# Fitting a nanobody to the gamma subunit of 2-oxoglutarate oxidoreductase

On the gamma subunit of bacterial 2-oxoglutarate oxidoreductase, a beta strand runs beside a helical surface where hydrophobic side chains mix with lysines. Our binder, a nanobody, covers this patch with its CDR2 and CDR3 loops.

Target sequence: MLTKCMFSGSGGQGSALMAKLVCLASIKEGLKVVMTQTYGIEQRGGDSTAYVIVSDGPIGSPIVEKDATVAVALSKSIYDLCFEGTAPGGTLFCNTSLVEEPRAPEGFVQVGLPVSDMAMEAGSVRSANMVMLGAVLARTGLLKLETVEQVLTETMGAKKPALLEMNIKALHTGYEAGLKG

Starting nanobody: EVQLLESGGGEVQPGGSLRLSCAASGFTVSEYFMSWYRQAPGKQREWVSTIAFFGFPVYAESVKGRFTISRDNAKNTLYLQMSSLRAEDTAVYYCAKSDIFVFGVDNPEDAVDYWGQGTLVTVKP

The predicted pose of the binder on its target:
């Protein structure tokens, strides 16, 4: 299995944290991982994109370039970049709270979820990235939900227990939503 | 200009401790993946440890629990605290800088952008 992830959003939406959690959880599951974070060409008006490649076999290229098998668009401003970056047969997850009229997908699956609204119901709009990550896990099976919870607990639990609780709730909310779509 | 200068190598008895330092210039260590690699005589260079995003450390299985990677952002310096040293830890240790993080891949050294010159650690009987 080879999964090329592209996580994109505006500054403060935590696309880099999604990528870091996927990276760390992949290590814990004994998978091979390559992670890059590019701020240059793909940064626009405070937007950021982070890339992770996960495999149980050899990873030949460290680059995700218009061949993402999993793409996440958390904001409107980078939606077109994510759309053009999604490979045939891939899946594009978009935040429909902010992407009001998503384009018709061309040879890939598009999953629209209002993750900002869902995160607000779960406690804070700041957890929209965790709602989306939960949906990604449910739809792709890339990593076990339990492994991601463990990594999240290990990285923030002792110092920020209220934030951890909120993010765990957000992950579960997104996971349940991803199972249904 | 990027420079990586390792120090702190030397001879030590089995079970002993050493602290390696890597003074960096030309870039900020906290903005990159910083790693230690080592090369024993007659062997290929192998990955030892990386300090990942937000200072999170990752270790090769052979050194886990005995080695600690850290950094001092004020001094722009990477460290490797080595304890419970064994004969198989004898190697030249290299500091490495990379824009990408790799784990579990066959040739992780191919991701390294810049190498230090190395510092020799010898574990004696």
């Amino acid at each position: 299995m080879l999964t090329k992830c592209m996580f994109s959003g505006s500054g403060g939406q935590g696309s880099a944290l999604m990528a870091k959690l996927v990276c760390l959880a992949s290590i814990k599951e004994g998978l091979k991982v390559v992670m890059t974070q590019t701020y240059g060409i793909e940064q626009r008006g405070g937007d950021s994109t982070a890339y992770v490649i996960v495999s149980d076999g050899p990873i030949g290229s460290p680059i995700v370039e218009k061949d993402a098998t999993v793409a996440v668009a958390l904001s409107k401003s980078i939606y077109d970049l994510c759309f053009e970056g999604t490979a045939p047969g891939g899946t594009l997850f978009c935040n429909t709270s902010l992407v009001e009229e998503p384009r018709a997908p061309e040879g890939f699956v598009q999953v629209g979820l209002p993750v900002s609204d869902m995160a607000m119901e779960a406690g804070s709009v700041r957890s929209a990235n965790m709602v989306m990550l939960g949906a990604v896990l449910a739809r792709t099976g890339l990593l076990k939900l339990e492994t991601v919870e463990q990594v999240l607990t290990e990285t923030m639990g002792a110092k920020k227990p209220a934030l951890l609780e909120m993010n765990i709730k957000a992950l579960h909310t997104g996971y349940e939503a991803g199972l249904k779509g | 200009e990027v420079q990586l200068l390792e120090s702190g190598g030397g001879e030590v008895q089995p079970g002993g401790s050493l602290r390696l330092s890597c003074a960096a210039s030309g870039f900020t260590v906290s903005e990159y993946f910083m790693s230690w690699y080592r090369q024993a005589p007659g062997k290929q260079r192998e990955w030892v440890s990386t300090i990942a995003f937000f200072g999170f450390p990752v270790y090769a299985e052979s050194v886990k629990g005995r080695f600690t990677i850290s950094r001092d952002n004020a001094k722009n310096t990477l460290y490797l605290q080595m304890s419970s040293l064994r004969a198989e830890d004898t190697a030249v240790y290299y500091c490495a800088k990379s824009d990408i993080f790799v784990f579990g891949v066959d040739n992780p050294e191919d991701a390294v952008d810049y190498w230090g010159q190395g510092t020799l650690v010898t574990v004696k009987p």

Numbering is sequential along each chain rather than following an antibody scheme. Every structure and binding effect here is computed, not measured. Each trial makes one or two swaps in the incumbent, the best nanobody so far, and is judged against it.

## Trial 1: phenylalanine in place of Val105

With this CDR3 swap, the nanobody is predicted to bind better. Valine only grazes the target's Val33 and Val34, whereas phenylalanine rests against its Lys32, Val34 and Ile59. Elsewhere, binder Phe33 gains contact with target Thr36, and binder Gly104 loses a hydrogen bond to target Lys32. The larger ring probably buries more nonpolar surface, and Phe105 is carried forward.

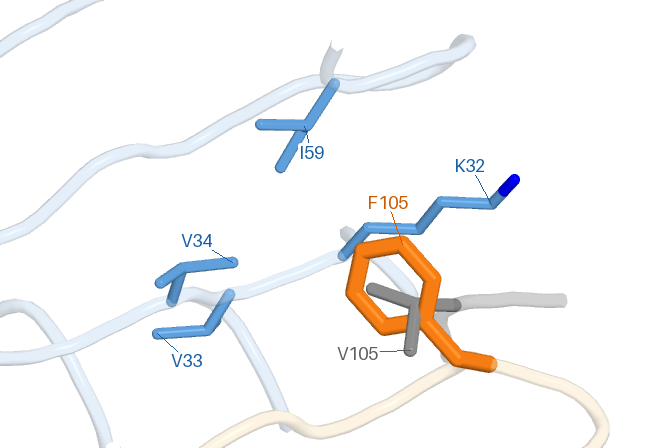
Phenylalanine (orange) in place of Val105 (gray), with target Lys32, Val33, Val34 and Ile59 (blue). Only one of the repeated predictions is pictured each time, with dashes for its possible hydrogen bonds; the text follows the consensus of the predictions, so the two can differ.

## Trial 2: leucine in place of both Ala52 and Phe101

The pair outperforms the incumbent in silico. In CDR2, Leu52 reaches target Leu24, where alanine had no lasting contact. In CDR3, Leu101 gives up the ring's contacts with target Cys23 and Met35 but keeps the backbone hydrogen bond to Met35.

The pose also shifts: binder Phe53 trades target Gln37 for Lys20, Cys23 and Leu24, while binder Phe54 leaves target Ala16 and Met35. A closer hydrophobic fit to the helix may explain the gain, though neither swap can be credited alone. Both stay.

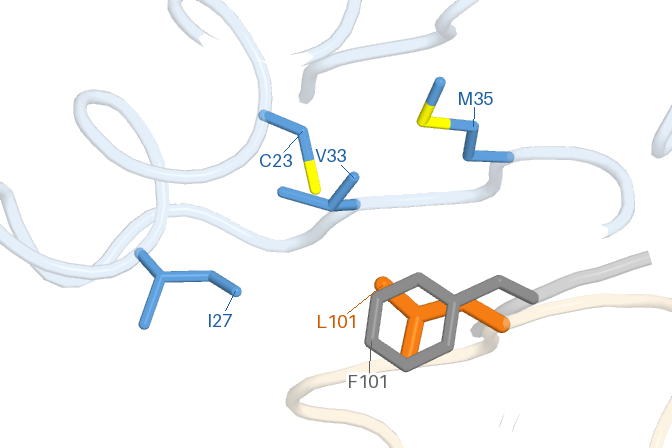
Leucine in place of Phe101, with target Cys23, Ile27, Val33 and Met35.

## Trial 3: aspartate in place of Phe53, leucine in place of Asp99

This variant is expected to be a much weaker binder and is dropped. Phe53 lay against target Lys20, Cys23, Leu24 and Met35; aspartate instead meets target Gln37 and hydrogen-bonds to Thr38 and Tyr39. Neighboring contacts rearrange, with binder Phe54 losing target Leu17 and Thr155. CDR3's Leu99 retains the backbone bond to target Gln37. The new polar contacts may not repay the lost hydrophobic burial.

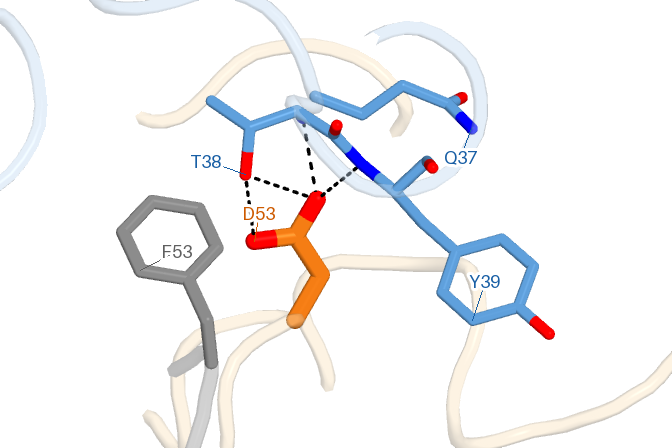
Aspartate in place of Phe53 near target Gln37, Thr38 and Tyr39, with the old binder overlaid on the new pose.

## Trial 4: tyrosine in place of both Phe53 and Phe103

Predicted binding is far worse, so the incumbent stands. CDR3's Phe103 had covered target Ile27 and made a backbone hydrogen bond to target Val33, while Phe53 lay on the helix. Hydroxyl groups can be costly to bury, but the variant cannot be placed reliably enough to confirm that.

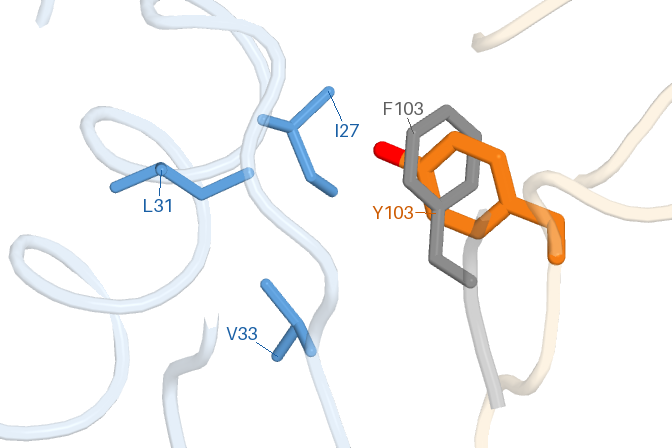
Tyrosine in place of Phe103, overlaid on the earlier pose beside target Ile27, Leu31 and Val33.

## Trial 5: proline in place of Phe103

The swap underperforms badly in silico and is discarded. No dependable pose emerges, but chemistry suggests a cause: proline lacks the amide hydrogen used in strand pairing, and would probably disturb the bond to target Val33.

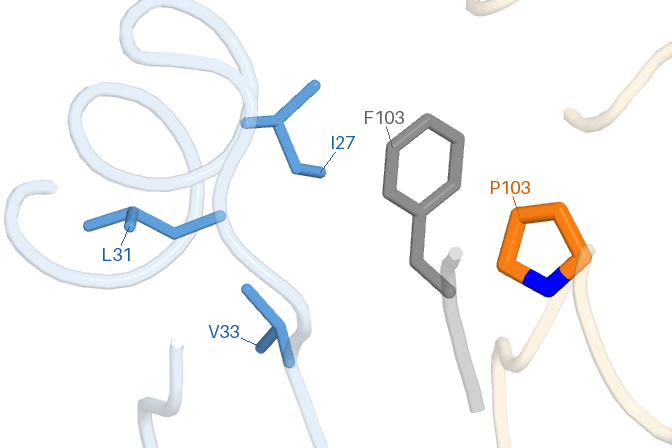
Proline in place of Phe103, overlaid on the earlier pose beside target Ile27, Leu31 and Val33.

## Trial 6: tryptophan in place of Leu101, glutamine in place of Gly104

Together these CDR3 swaps give a design predicted to bind far worse, and neither is kept. Leu101 had bonded to the backbone of target Met35, with Gly104 just brushing target Lys32. Added bulk or lost glycine flexibility could upset the loop, but the new placement is too uncertain to tell.

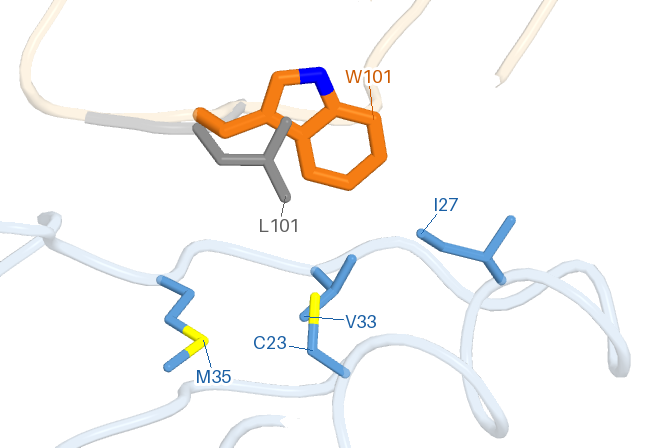
Tryptophan in place of Leu101, with target Cys23, Ile27, Val33 and Met35.

## Trial 7: aspartate in place of Leu101

A much weaker binder is expected, so leucine stays. Aspartate could in principle keep the backbone bond to target Met35, yet the complex has no reliable pose. A charge is probably unwelcome in such nonpolar surroundings.

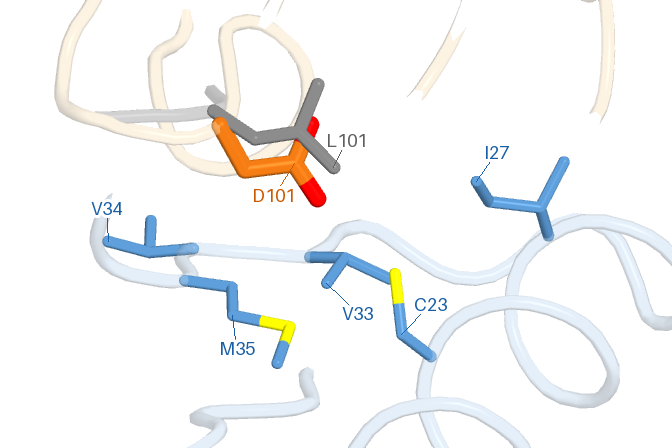
Aspartate in place of Leu101, overlaid on the earlier pose near target Cys23, Ile27 and Met35.

## Trial 8: asparagine in place of Phe53, valine in place of Phe56

In silico, this CDR2 pair falls far behind the incumbent and is set aside. It removes two rings from the helix, including Phe56, which leaned on target Leu24 and Lys28. Smaller side chains plausibly cover too little, although the variant's own contacts are uncertain.

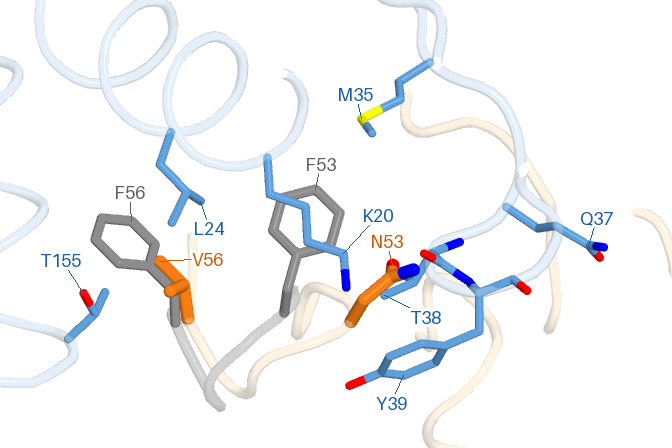
Asparagine in place of Phe53 and valine in place of Phe56, overlaid on the earlier pose near target Lys20, Leu24, Met35 and Gln37.

## Trial 9: serine in place of Phe54

This lone CDR2 swap makes predicted binding much worse and is rejected. Phe54 spanned target Leu17, Lys20, Leu24 and Thr155, and with serine no trustworthy pose remains. A small polar group presumably cannot replace the ring's broad nonpolar face.

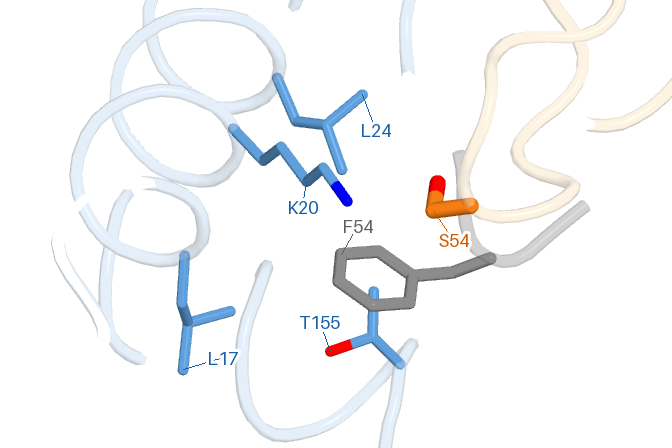
Serine in place of Phe54, overlaid on the earlier pose among target Leu17, Lys20, Leu24 and Thr155.

## Trial 10: phenylalanine in place of Ser30, proline in place of Phe105

The variant underperforms by a wide margin in silico, leaving the incumbent unchanged. In CDR1, Phe30 merely skims target Gln37, where serine had no stable contact. Pro105 loses the ring's hold on target Lys32, Val34 and Ile59, which seems the likelier cause.

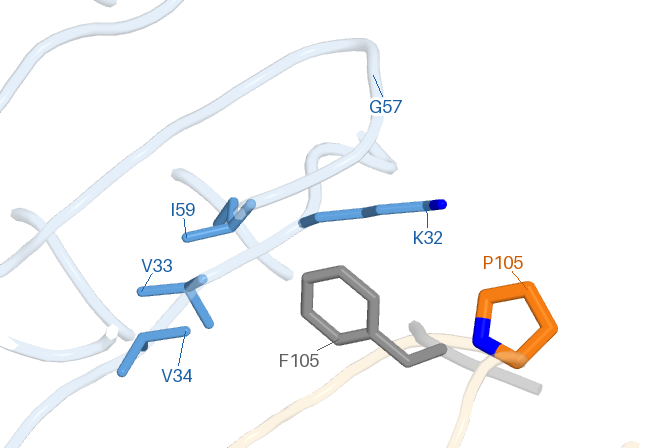
Proline in place of Phe105, with target Lys32, Val34 and Ile59.

## Trial 11: tyrosine in place of Val102, glutamine in place of Asp110

This design is expected to be a stronger binder, and both CDR3 swaps join the incumbent. Tyr102 sits against target Val34, as valine did, and position 110 makes no persistent target contact before or after. The contacts do not explain the gain.

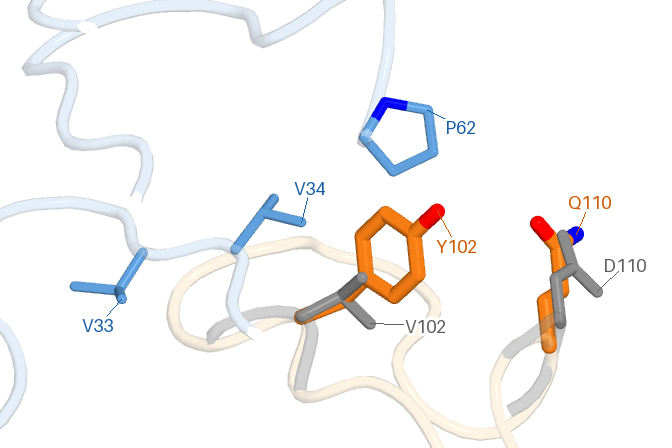
Tyrosine in place of Val102 and glutamine in place of Asp110, with target Val33, Val34 and Pro62.

## Trial 12: aspartate in place of Phe53, valine in place of Ile100

The result is predicted to bind worse and is not kept. Asp53 again forsakes the helix for target Gln37, Thr38 and Tyr39. Binder Leu52 and Phe54 lose helix contacts too, though binder Phe56 picks up target Thr155. In CDR3, Val100 touches the strand as lightly as isoleucine did, so suspicion falls on the aspartate.

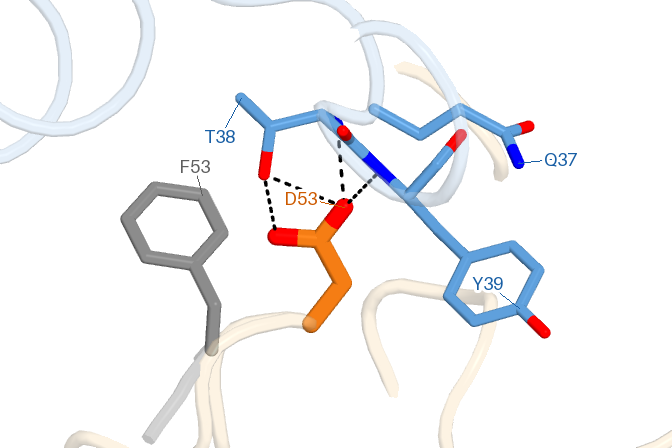
Aspartate in place of Phe53 near target Gln37, Thr38 and Tyr39, with the old binder overlaid on the new pose.

## Trial 13: tyrosine in place of both Phe53 and Leu101

Computed binding drops sharply, and the incumbent holds. Tyr53 touches target Met35 and Gln37 but no longer Lys20, Cys23 or Leu24. Tyr101 keeps its backbone bond and adds packing against target Met35, while binder Tyr102 reaches target Pro62. These additions apparently cannot offset the lost helix contacts.

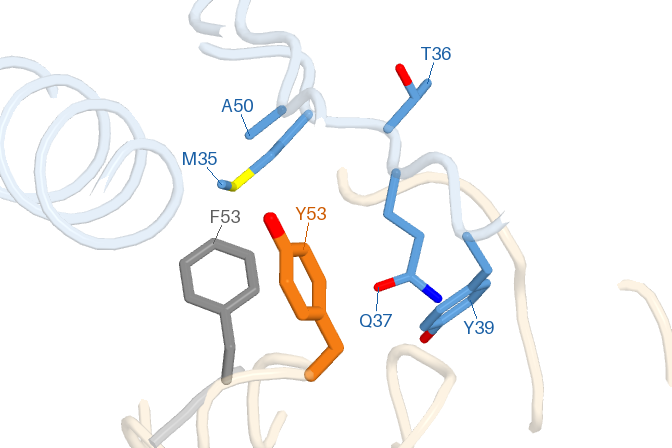
Tyrosine in place of Phe53 near target Met35, Gln37 and Tyr39, with the old binder overlaid on the new pose.

## Trial 14: valine in place of Leu101, alanine in place of Gly104

These swaps yield a much weaker predicted binder, and both are dropped. Val101 preserves the backbone bond and gains contact with target Cys23 and Met35. Ala104 settles against target Lys32, but binder Phe105 loses that residue, and binder Phe33 loses target Thr36. The loop may be strained, though the contacts hardly account for so large a decline.

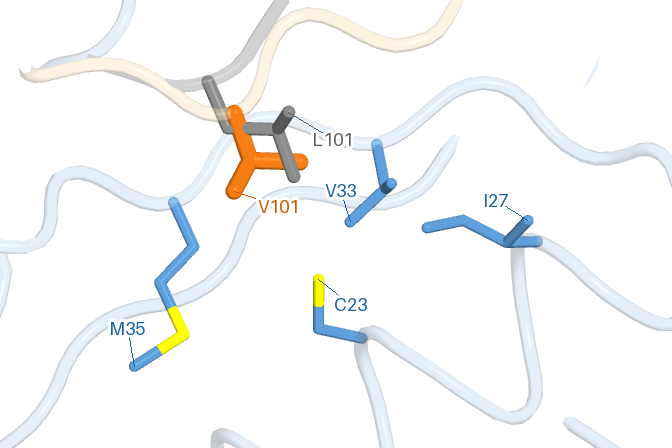
Valine in place of Leu101, with target Cys23, Ile27, Val33 and Met35.

## Trial 15: isoleucine in place of Phe103

Predicted binding is about the same, so the incumbent remains. Isoleucine keeps both the contact with target Ile27 and the backbone bond to target Val33, suggesting that this position does not need an aromatic ring.

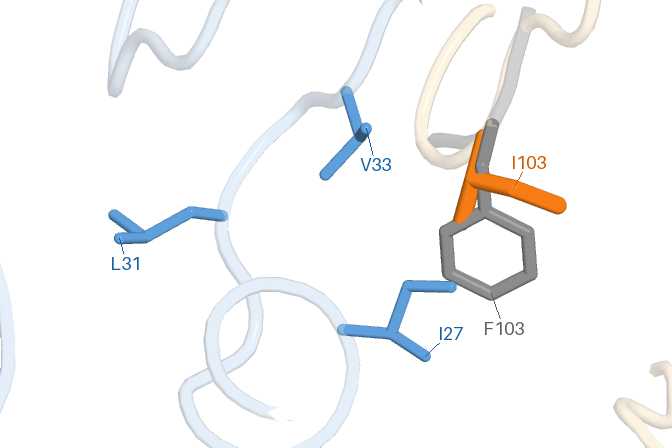
Isoleucine in place of Phe103, with target Ile27, Leu31 and Val33.

## What this target wants from a binder

The best design comes from trial 11 and carries Leu52, Leu101, Tyr102, Phe105 and Gln110. It is predicted to bind far better than the start, with a confidently modelled interface.

Final nanobody: EVQLLESGGGEVQPGGSLRLSCAASGFTVSEYFMSWYRQAPGKQREWVSTILFFGFPVYAESVKGRFTISRDNAKNTLYLQMSSLRAEDTAVYYCAKSDILYFGFDNPEQAVDYWGQGTLVTVKP

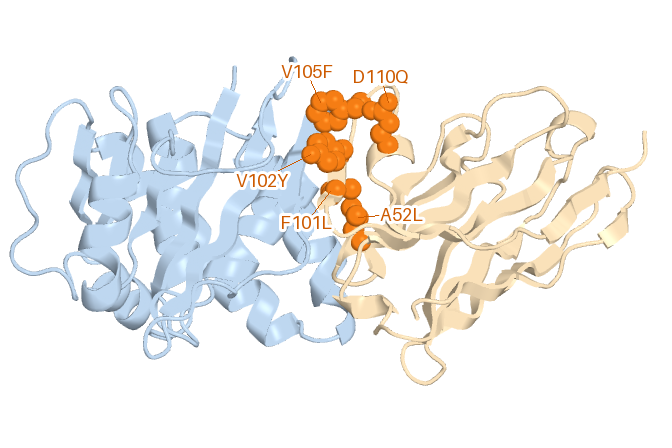
The final complex, with the target pale blue, the binder pale orange and side chains changed from the start as orange spheres.

The predictions favor a hydrophobic CDR2, with Leu52, Phe53, Phe54 and Phe56 gathered around target Leu24. The evidence is cleanest for Phe54, the only one changed alone, though every variant lacking Phe53 also underperforms.

In CDR3, they favor backbone hydrogen bonds from binder positions 99, 101 and 103 to target Gln37, Met35 and Val33, respectively. Leucine suits 101, and either phenylalanine or isoleucine suits 103. Binder Phe105 covers target Lys32, Val34 and Ile59, with binder Tyr102 also on Val34 and CDR1's Phe33 over target Met35 to Gln37.

They disfavor polar replacements for the CDR2 rings, negative charge at 101 and proline at 103. Paired swaps also caution against proline at 105 and against changing Leu101 and Gly104 together. Extra hydrogen bonds appear to be a poor trade when they cost hydrophobic coverage of the helix.